Scientist: The target is UPF0248 protein ENI78_03255, from Archaea, and the binder is a 90-residue minibinder.
Target sequence: MVKGIKNGSYMVKKLLDELRWHPEKSLEDVEIVYLHRGAPDDRKTVKATEVKRFDRGYFVLLHHGREVYIPYHRVLEIRRGEKVLYRKKS
Starting binder sequence: QLELYFEPESEEELEAYNEFYRNLFDERKEGILYRKLKRFLRRKKGISDEEFDKYTYDEVVEALADEYDDKEFYNMMYEFLEEVYEEEEQ

The predicted pose of the binder on its target:
């Protein structure tokens, strides 16, 4: 429990909110890697600018006109270009 | 088991998945959800209420998601939500 809170998935939302709202930051060039079983290496990458909205416990993607909720705890990595901003501890 | 994948295979699975997360993070019920979650975890998993006192609901939920594998987390939270909504209907 305590380990998850320190470096855990709840920090993903905070980081993404900081990138969205901080006057000197943005979602440009930000990529989100999340767990997706069946994809290569069980991962998928999306550009943060393609996210429809960032809700409390999940962010929302559109796939073929359908909303898909991706909980923040499925996020494995967030990066901007070559810089890693978040990597999930496992 | 398959219901625990992040990419549902049908419209019905997608809607159930989205509703699950919408209910889990329902802002209108956070106080009730948190109180019931503490009781649920003590009863079903033997986790002490005192471990939660300094954390928010979201922090606890995301820590559970980090501590348990995908299947265990989903099944546990689904059972939790069923109990919450059954009590509400009474």
């Amino acid at each position: 429990m305590v380990k998850g809170i320190k470096n855990g998935s709840y920090m993903v939302k905070k980081l993404l909110d900081e990138l969205r709202w901080h006057p000197e930051k943005s979602l440009e060039d930000v990529e989100i890697v999340y767990l997706h079983r069946g994809a290569p290496d069980d991962r998928k990458t999306v550009k943060a600018t393609e996210v429809k909205r960032f809700d409390r416990g999940y962010f929302v993607l559109l796939h073929h006109g359908r909303e898909v909720y991706i909980p923040y705890h499925r996020v494995l990595e967030i990066r901007r270009g070559e810089k890693v901003l978040y990597r999930k501890k496992s | 088991q398959l219901e625990l994948y992040f990419e549902p295979e049908s419209e019905e699975e997608l809607e159930a998945y989205n509703e699950f997360y919408r209910n889990l993070f329902d802002e209108r019920k956070e106080g009730i959800l948190y109180r019931k979650l503490k009781r649920f975890l003590r009863r079903k998993k033997g986790i002490s209420d005192e471990e939660f006192d300094k954390y928010t609901y979201d922090e606890v939920v995301e820590a559970l998601a980090d501590e348990y594998d995908d299947k265990e987390f989903y099944n546990m939270m689904y059972e939790f939500l069923e109990e919450v909504y059954e009590e509400e209907e009474q």
Everything we say about effects here comes from modelled complexes judged at their binding interface, so structures and outcomes alike are computed, not measured. The first candidate carries two substitutions, N18I and D58Q. What do the old residues do?

Colleague: N18 sits on the binder's first helix. Its side chain hydrogen-bonds to the backbone of the target's E67 and Y69, and it also packs against Y69. D58, on helix 4, makes a salt bridge with the target's R56.

Scientist: So one substitution swaps a polar side chain for a greasy one, and the other removes a charge. How does the pair fare?

Colleague: Computed binding drops sharply, and the model no longer places the binder with any confidence, so there are no new contacts to read. Isoleucine cannot make N18's side-chain hydrogen bonds, and glutamine has no charge to offer R56. Either loss could plausibly hurt, but the pair doesn't say which matters more. The starting design stays the reference.

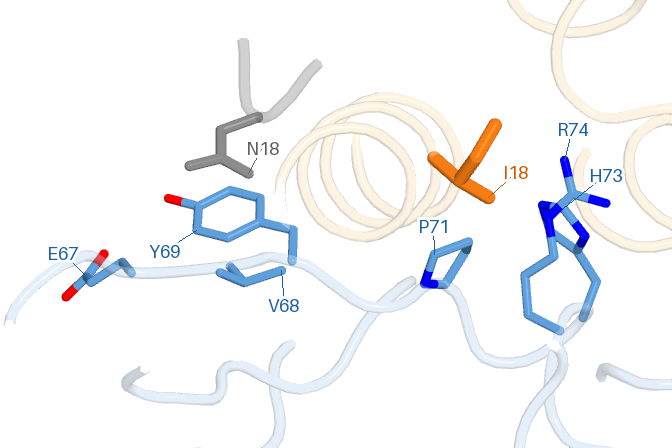
Close-up of N18I, with the variant laid onto the earlier design's pose: the old side chain is gray, the new one orange, and the target's residues, including E67, Y69 and P71, blue. Each close-up shows one of several predicted models, with close polar atoms joined by dashes; a bond that most other predictions lack is treated as absent in the text.

Scientist: Now E3K with Y17F. E3 is in the loop before helix 1 and has no steady contact with the target. Y17, on helix 1, only grazes the target's Y69 and P71.

Colleague: Predicted affinity is higher, so K3 and F17 both go into the reference. F17 now rests against P71 and R74, while K3 still touches nothing steadily. Elsewhere, the binder's E7 gains a hydrogen bond to the backbone of R37, and Y21 reaches H73. A likely reason is that phenylalanine, lacking tyrosine's hydroxyl, is more at ease against a surface like P71. Still, the two substitutions came together, so F17 can't be given sole credit.

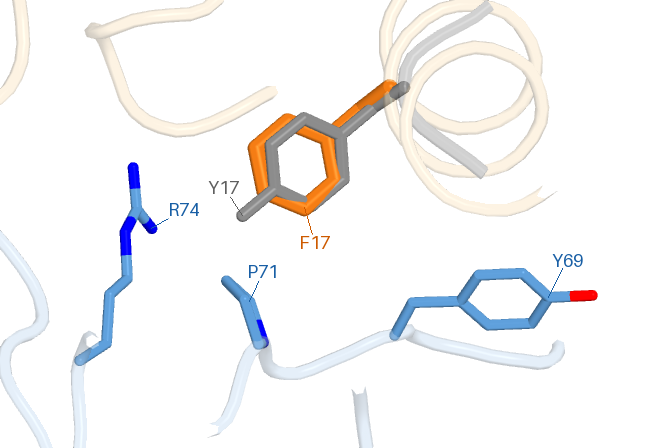
Close-up of Y17F beside the target's Y69, P71 and R74.

Scientist: Next, E62V plus D70L. What do those two positions touch?

Colleague: E62 is on helix 4, lying against the target's S9 and Y10. D70, on helix 5, forms a salt bridge with R37.

Scientist: Both acids become hydrophobic, then. What is the result?

Colleague: Computed binding goes down by a large margin, and the reference is unchanged. V62 keeps its contact with S9 and Y10, but L70 has only slight contact with L35, H73 and R74. The lost salt bridge is a reasonable suspect, since leucine carries no charge to pair with R37. The candidate doesn't separate the two changes, though.

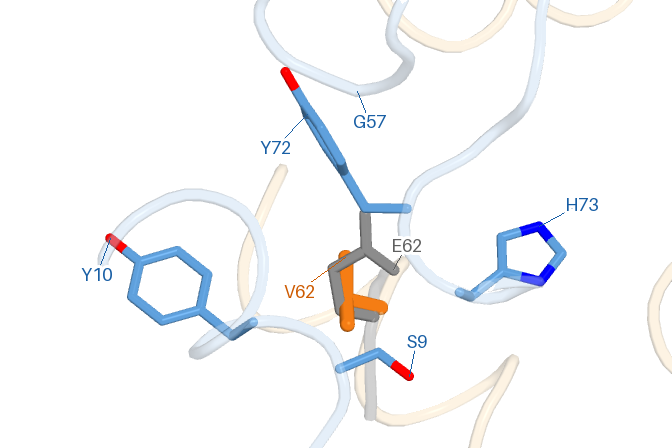
Close-up of E62V near the target's S9, Y10 and Y72.

Scientist: Two more on helix 1: R22E and F25W. R22 hydrogen-bonds to the target's Y69, and F25 packs on R56 and G57.

Colleague: Predicted affinity is lower for this pair. Oddly, the local contacts look intact. E22 still hydrogen-bonds to Y69 and packs on it, and W25 covers R56, G57 and Y58, with its backbone hydrogen-bonded to R56. What disappears is Y21's packing on H73. The contacts don't really explain the drop, and nothing here tells us which substitution is responsible.

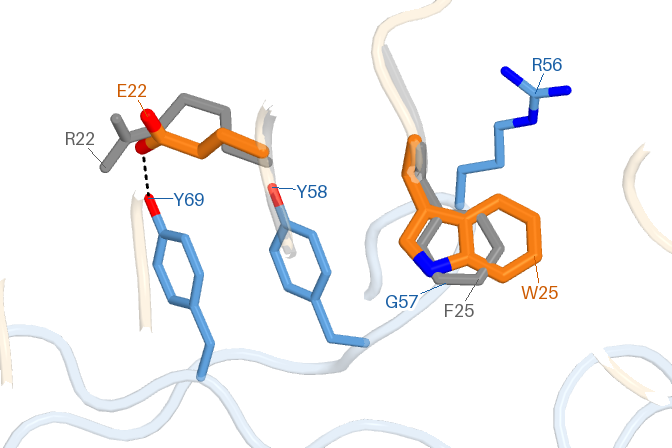
Close-up of F25W and R22E with the target's R56, G57, Y58 and Y69.

Scientist: Then F17Y, which restores the original tyrosine, together with E67Q. In the reference, F17 packs on P71 and R74. E67, on helix 4, has a marginal contact with the target's M1.

Colleague: Computed binding goes down, and F17 and E67 stay. Y17 does pick up hydrogen bonds, one from its side chain to the backbone of Y69 and another to R74, but its packing on P71 and R74 is gone. Q67 moves onto V2. Perhaps the polar hydroxyl suits this patch less well than a plain aromatic ring does. That agrees with the earlier gain at position 17, although both tests had a partner substitution.

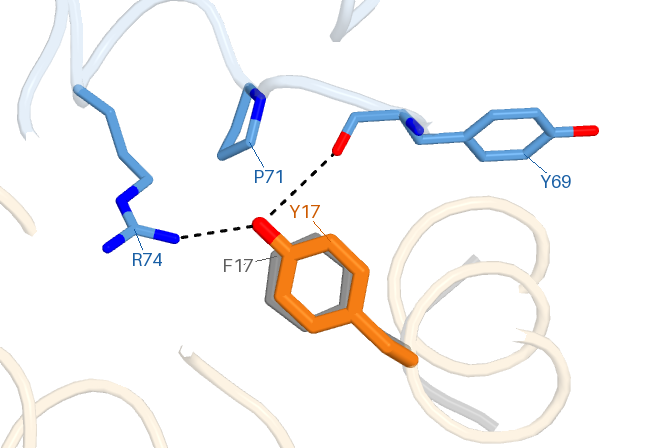
Close-up of F17Y beside the target's Y69, P71 and R74.

Scientist: What about E13D? It is a single substitution on helix 1, at a residue with no steady target contact.

Colleague: Predicted affinity is lower even so. D13 touches nothing on the target either. The one recorded change is at a distance: the binder's E27 no longer packs on R56. The charge is the same and only the side chain is shorter, so the contacts give no direct explanation.

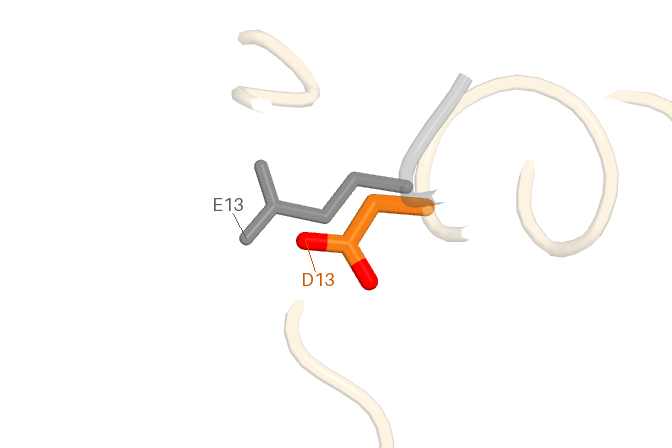
Close-up of E13D, with no target residue near enough to be drawn.

Scientist: Back to position 62, with E62L on its own. The glutamate there lies against S9 and Y10.

Colleague: Computed binding goes up, and L62 joins K3 and F17 in the reference. Leucine keeps S9 and Y10 and adds Y72. F17 also gains packing on Y69, and the binder's Y5 now makes a backbone hydrogen bond to R74. The probable reason is that a greasy side chain suits the aromatic faces of Y10 and Y72 better than a charged one.

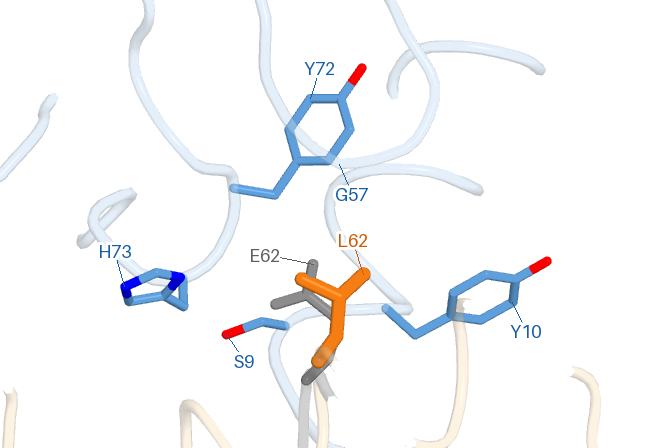
Close-up of E62L with the target's S9, Y10 and Y72.

Scientist: Y55E puts a charge where an aromatic was. Y55 is in the loop before helix 4 and packs on the target's I5.

Colleague: Predicted affinity is essentially unchanged, so the reference keeps Y55. E55 still lies against I5 and also touches V2. Around it, E67 picks up packing on M1 while the binder's F52 loses its own. This edge seems tolerant, perhaps because contact with I5 survives the swap.

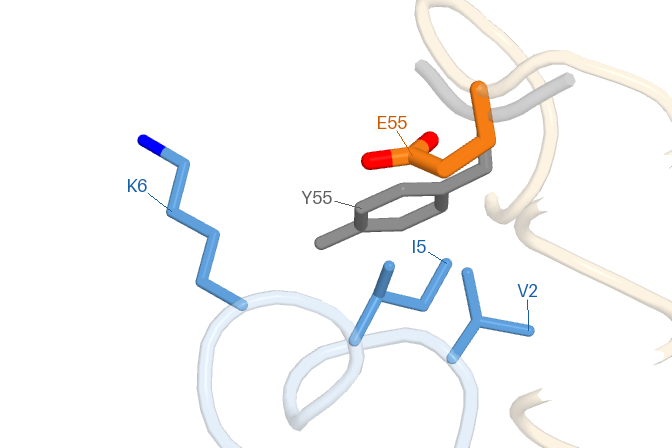
Close-up of Y55E near the target's V2, I5 and K6.

Scientist: Now L62Q. In the reference, L62 covers S9, Y10 and Y72.

Colleague: Computed binding goes down. Q62 holds on to S9 and Y10 but lets go of Y72, and F17 loses its packing on Y69. Glutamine is about as long as leucine but polar, so the likely shortfall is in greasy contact rather than reach. As a lone substitution, this supports leucine at 62 quite directly.

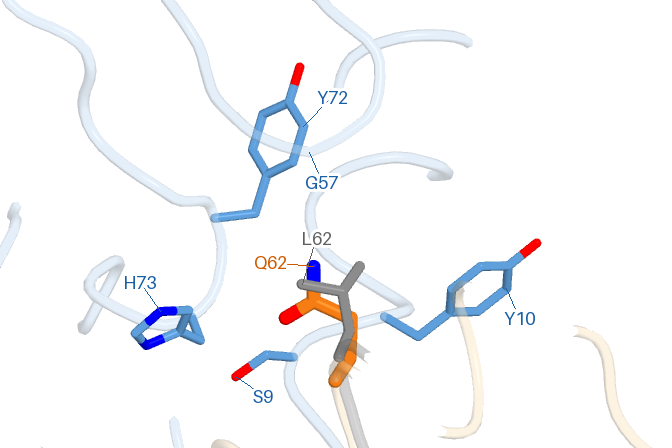
Close-up of L62Q with the target's S9, Y10 and Y72.

Scientist: E27W, in the loop after helix 1? E27 packs on R56.

Colleague: Predicted affinity holds steady, and E27 remains. W27 also packs on R56. A broad aromatic can lie against an arginine, which may be why it stands in for the acid without gain or loss.

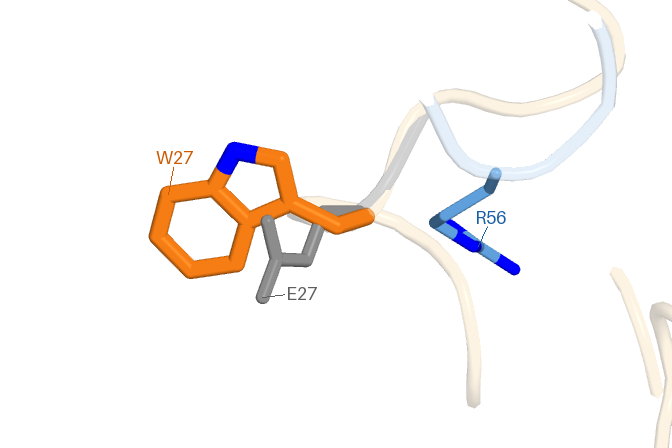
Close-up of E27W against the target's R56.

Scientist: And E67Y, on helix 4, where the glutamate has only that marginal contact with M1?

Colleague: No real change in computed binding. Y67 does pack on M1, but F52 gives up its contact there and D66 stops packing on G8. The new contact may simply be offset by those losses.

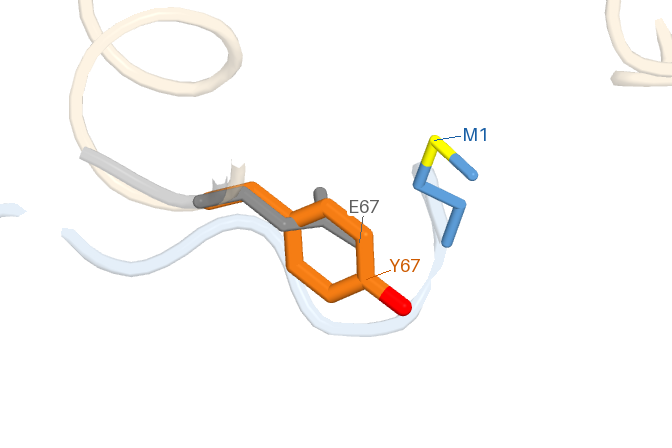
Close-up of E67Y beside the target's M1.

Scientist: Consider R22K with L62Y. R22 hydrogen-bonds to Y69, and L62 packs on S9, Y10 and Y72.

Colleague: Predicted affinity is lower. K22 has only faint contact with Y58 and Y69, so the hydrogen bond is gone. Y62 packs on S9, Y10 and K13, and its side chain hydrogen-bonds to the backbone of R56, but Y72 is lost. So is the salt bridge between the binder's D66 and K88. Tyrosine is bulkier than leucine and carries a polar group, which may fit this spot less well, but the lysine could share the blame.

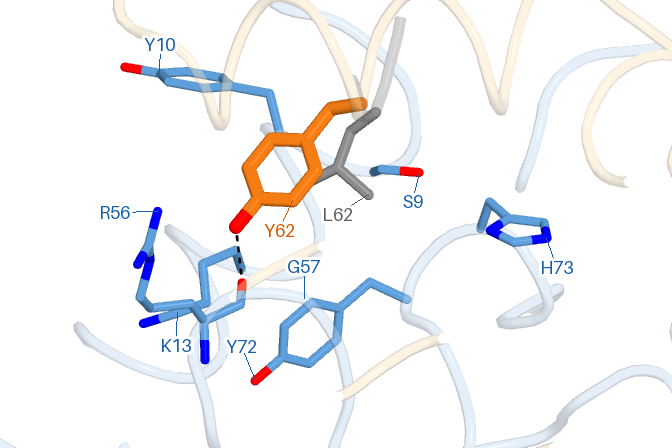
Close-up of L62Y with the target's S9, Y10, K13 and R56.

Scientist: E11D and K45L together? E11, on helix 1, has a salt bridge with R66. K45, on helix 2, has no steady contact.

Colleague: Computed binding stays about level. D11 keeps the salt bridge, and L45 touches nothing, just like the lysine. Keeping the negative charge opposite R66 probably accounts for the even result.

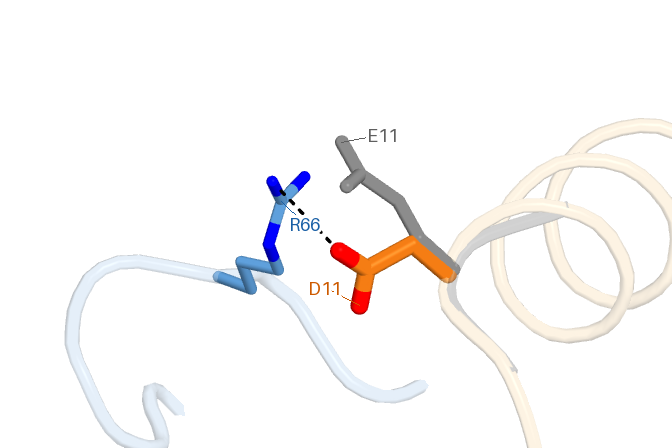
Close-up of E11D facing the target's R66.

Scientist: E59Q, then. E59 is on helix 4, packed on I5 and Y10.

Colleague: Predicted affinity barely moves. Q59 makes the same two contacts, so the charge itself seems to matter little here. The reference keeps E59.

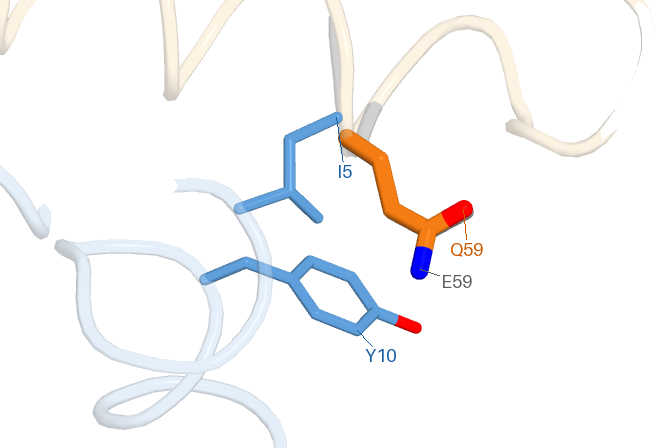
Close-up of E59Q with the target's I5 and Y10.

Scientist: D26S, in the loop just after helix 1? D26 only skims R56.

Colleague: Much the same computed binding again. S26 makes a backbone hydrogen bond to R56, while F52 loses its packing on M1. The aspartate had little contact to give up, which fits the flat result.

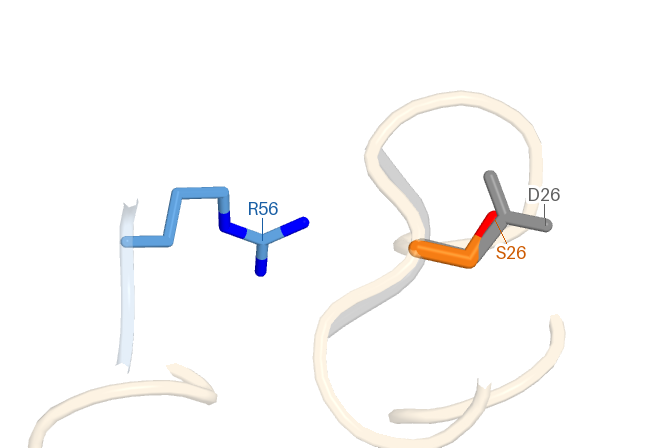
Close-up of D26S near the target's R56.

Scientist: F6N with D58S: F6, in the first loop, packs on R37, and D58 has its salt bridge with R56.

Colleague: Predicted affinity is roughly unchanged. N6 and S58 both make only slight contact, with R37 and R74 for the first and R56 for the second. However, E27 now forms a salt bridge with R56, which may make up for the charge lost at 58. The reference stands.

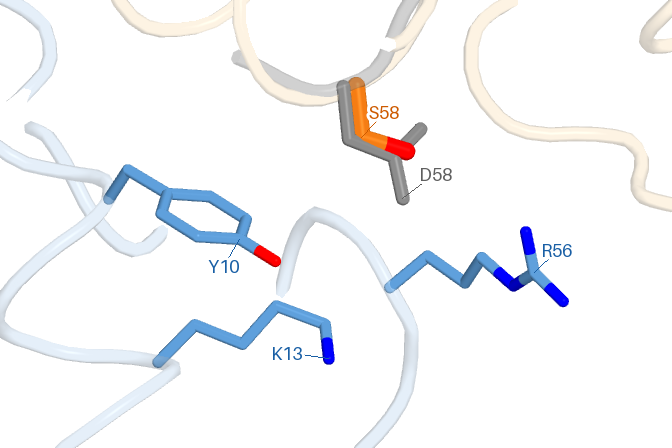
Close-up of D58S with the target's Y10, K13 and R56.

Scientist: Which design comes out best overall?

Colleague: The reference carrying E3K, Y17F and E62L. Its predicted affinity is far higher than the starting design's, and its modelled interface is confident.
Final binder sequence: QLKLYFEPESEEELEAFNEFYRNLFDERKEGILYRKLKRFLRRKKGISDEEFDKYTYDEVVLALADEYDDKEFYNMMYEFLEEVYEEEEQ

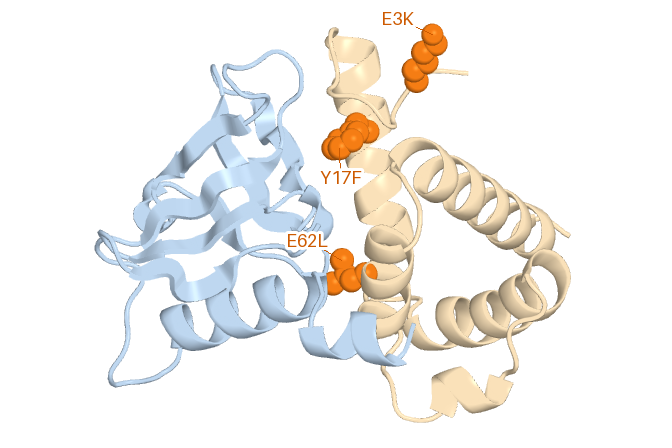
The whole final complex, with the target pale blue, the binder pale orange, and the side chains that differ from the start shown as orange spheres.

Scientist: So what does this target want from a binder?

Colleague: The predictions favor greasy side chains at two places. Position 62 wants leucine against Y10 and Y72: glutamate and glutamine do worse there, and valine and tyrosine fail in pairs. Position 17 favors phenylalanine over tyrosine against Y69, P71 and R74, though always with a partner substitution.

Scientist: And the polar positions?

Colleague: The target's rim is rich in arginine, so acids suit it: E11 facing R66, D70 facing R37, and E30 facing R56, though E30 was never varied. N18 is worth keeping for its side-chain hydrogen bonds to the target's backbone, and R22 for its bond to Y69, but neither was tested alone.

Scientist: What should be avoided?

Colleague: Greasy replacements at 18 and 70, with the caution that both came in pairs, and polar ones at 62. Leave E13 alone too, even though its effect is unexplained. Positions 26, 27, 55, 59 and 67 look tolerant of the single changes tried, so they are places to adjust other properties rather than to seek tighter predicted binding.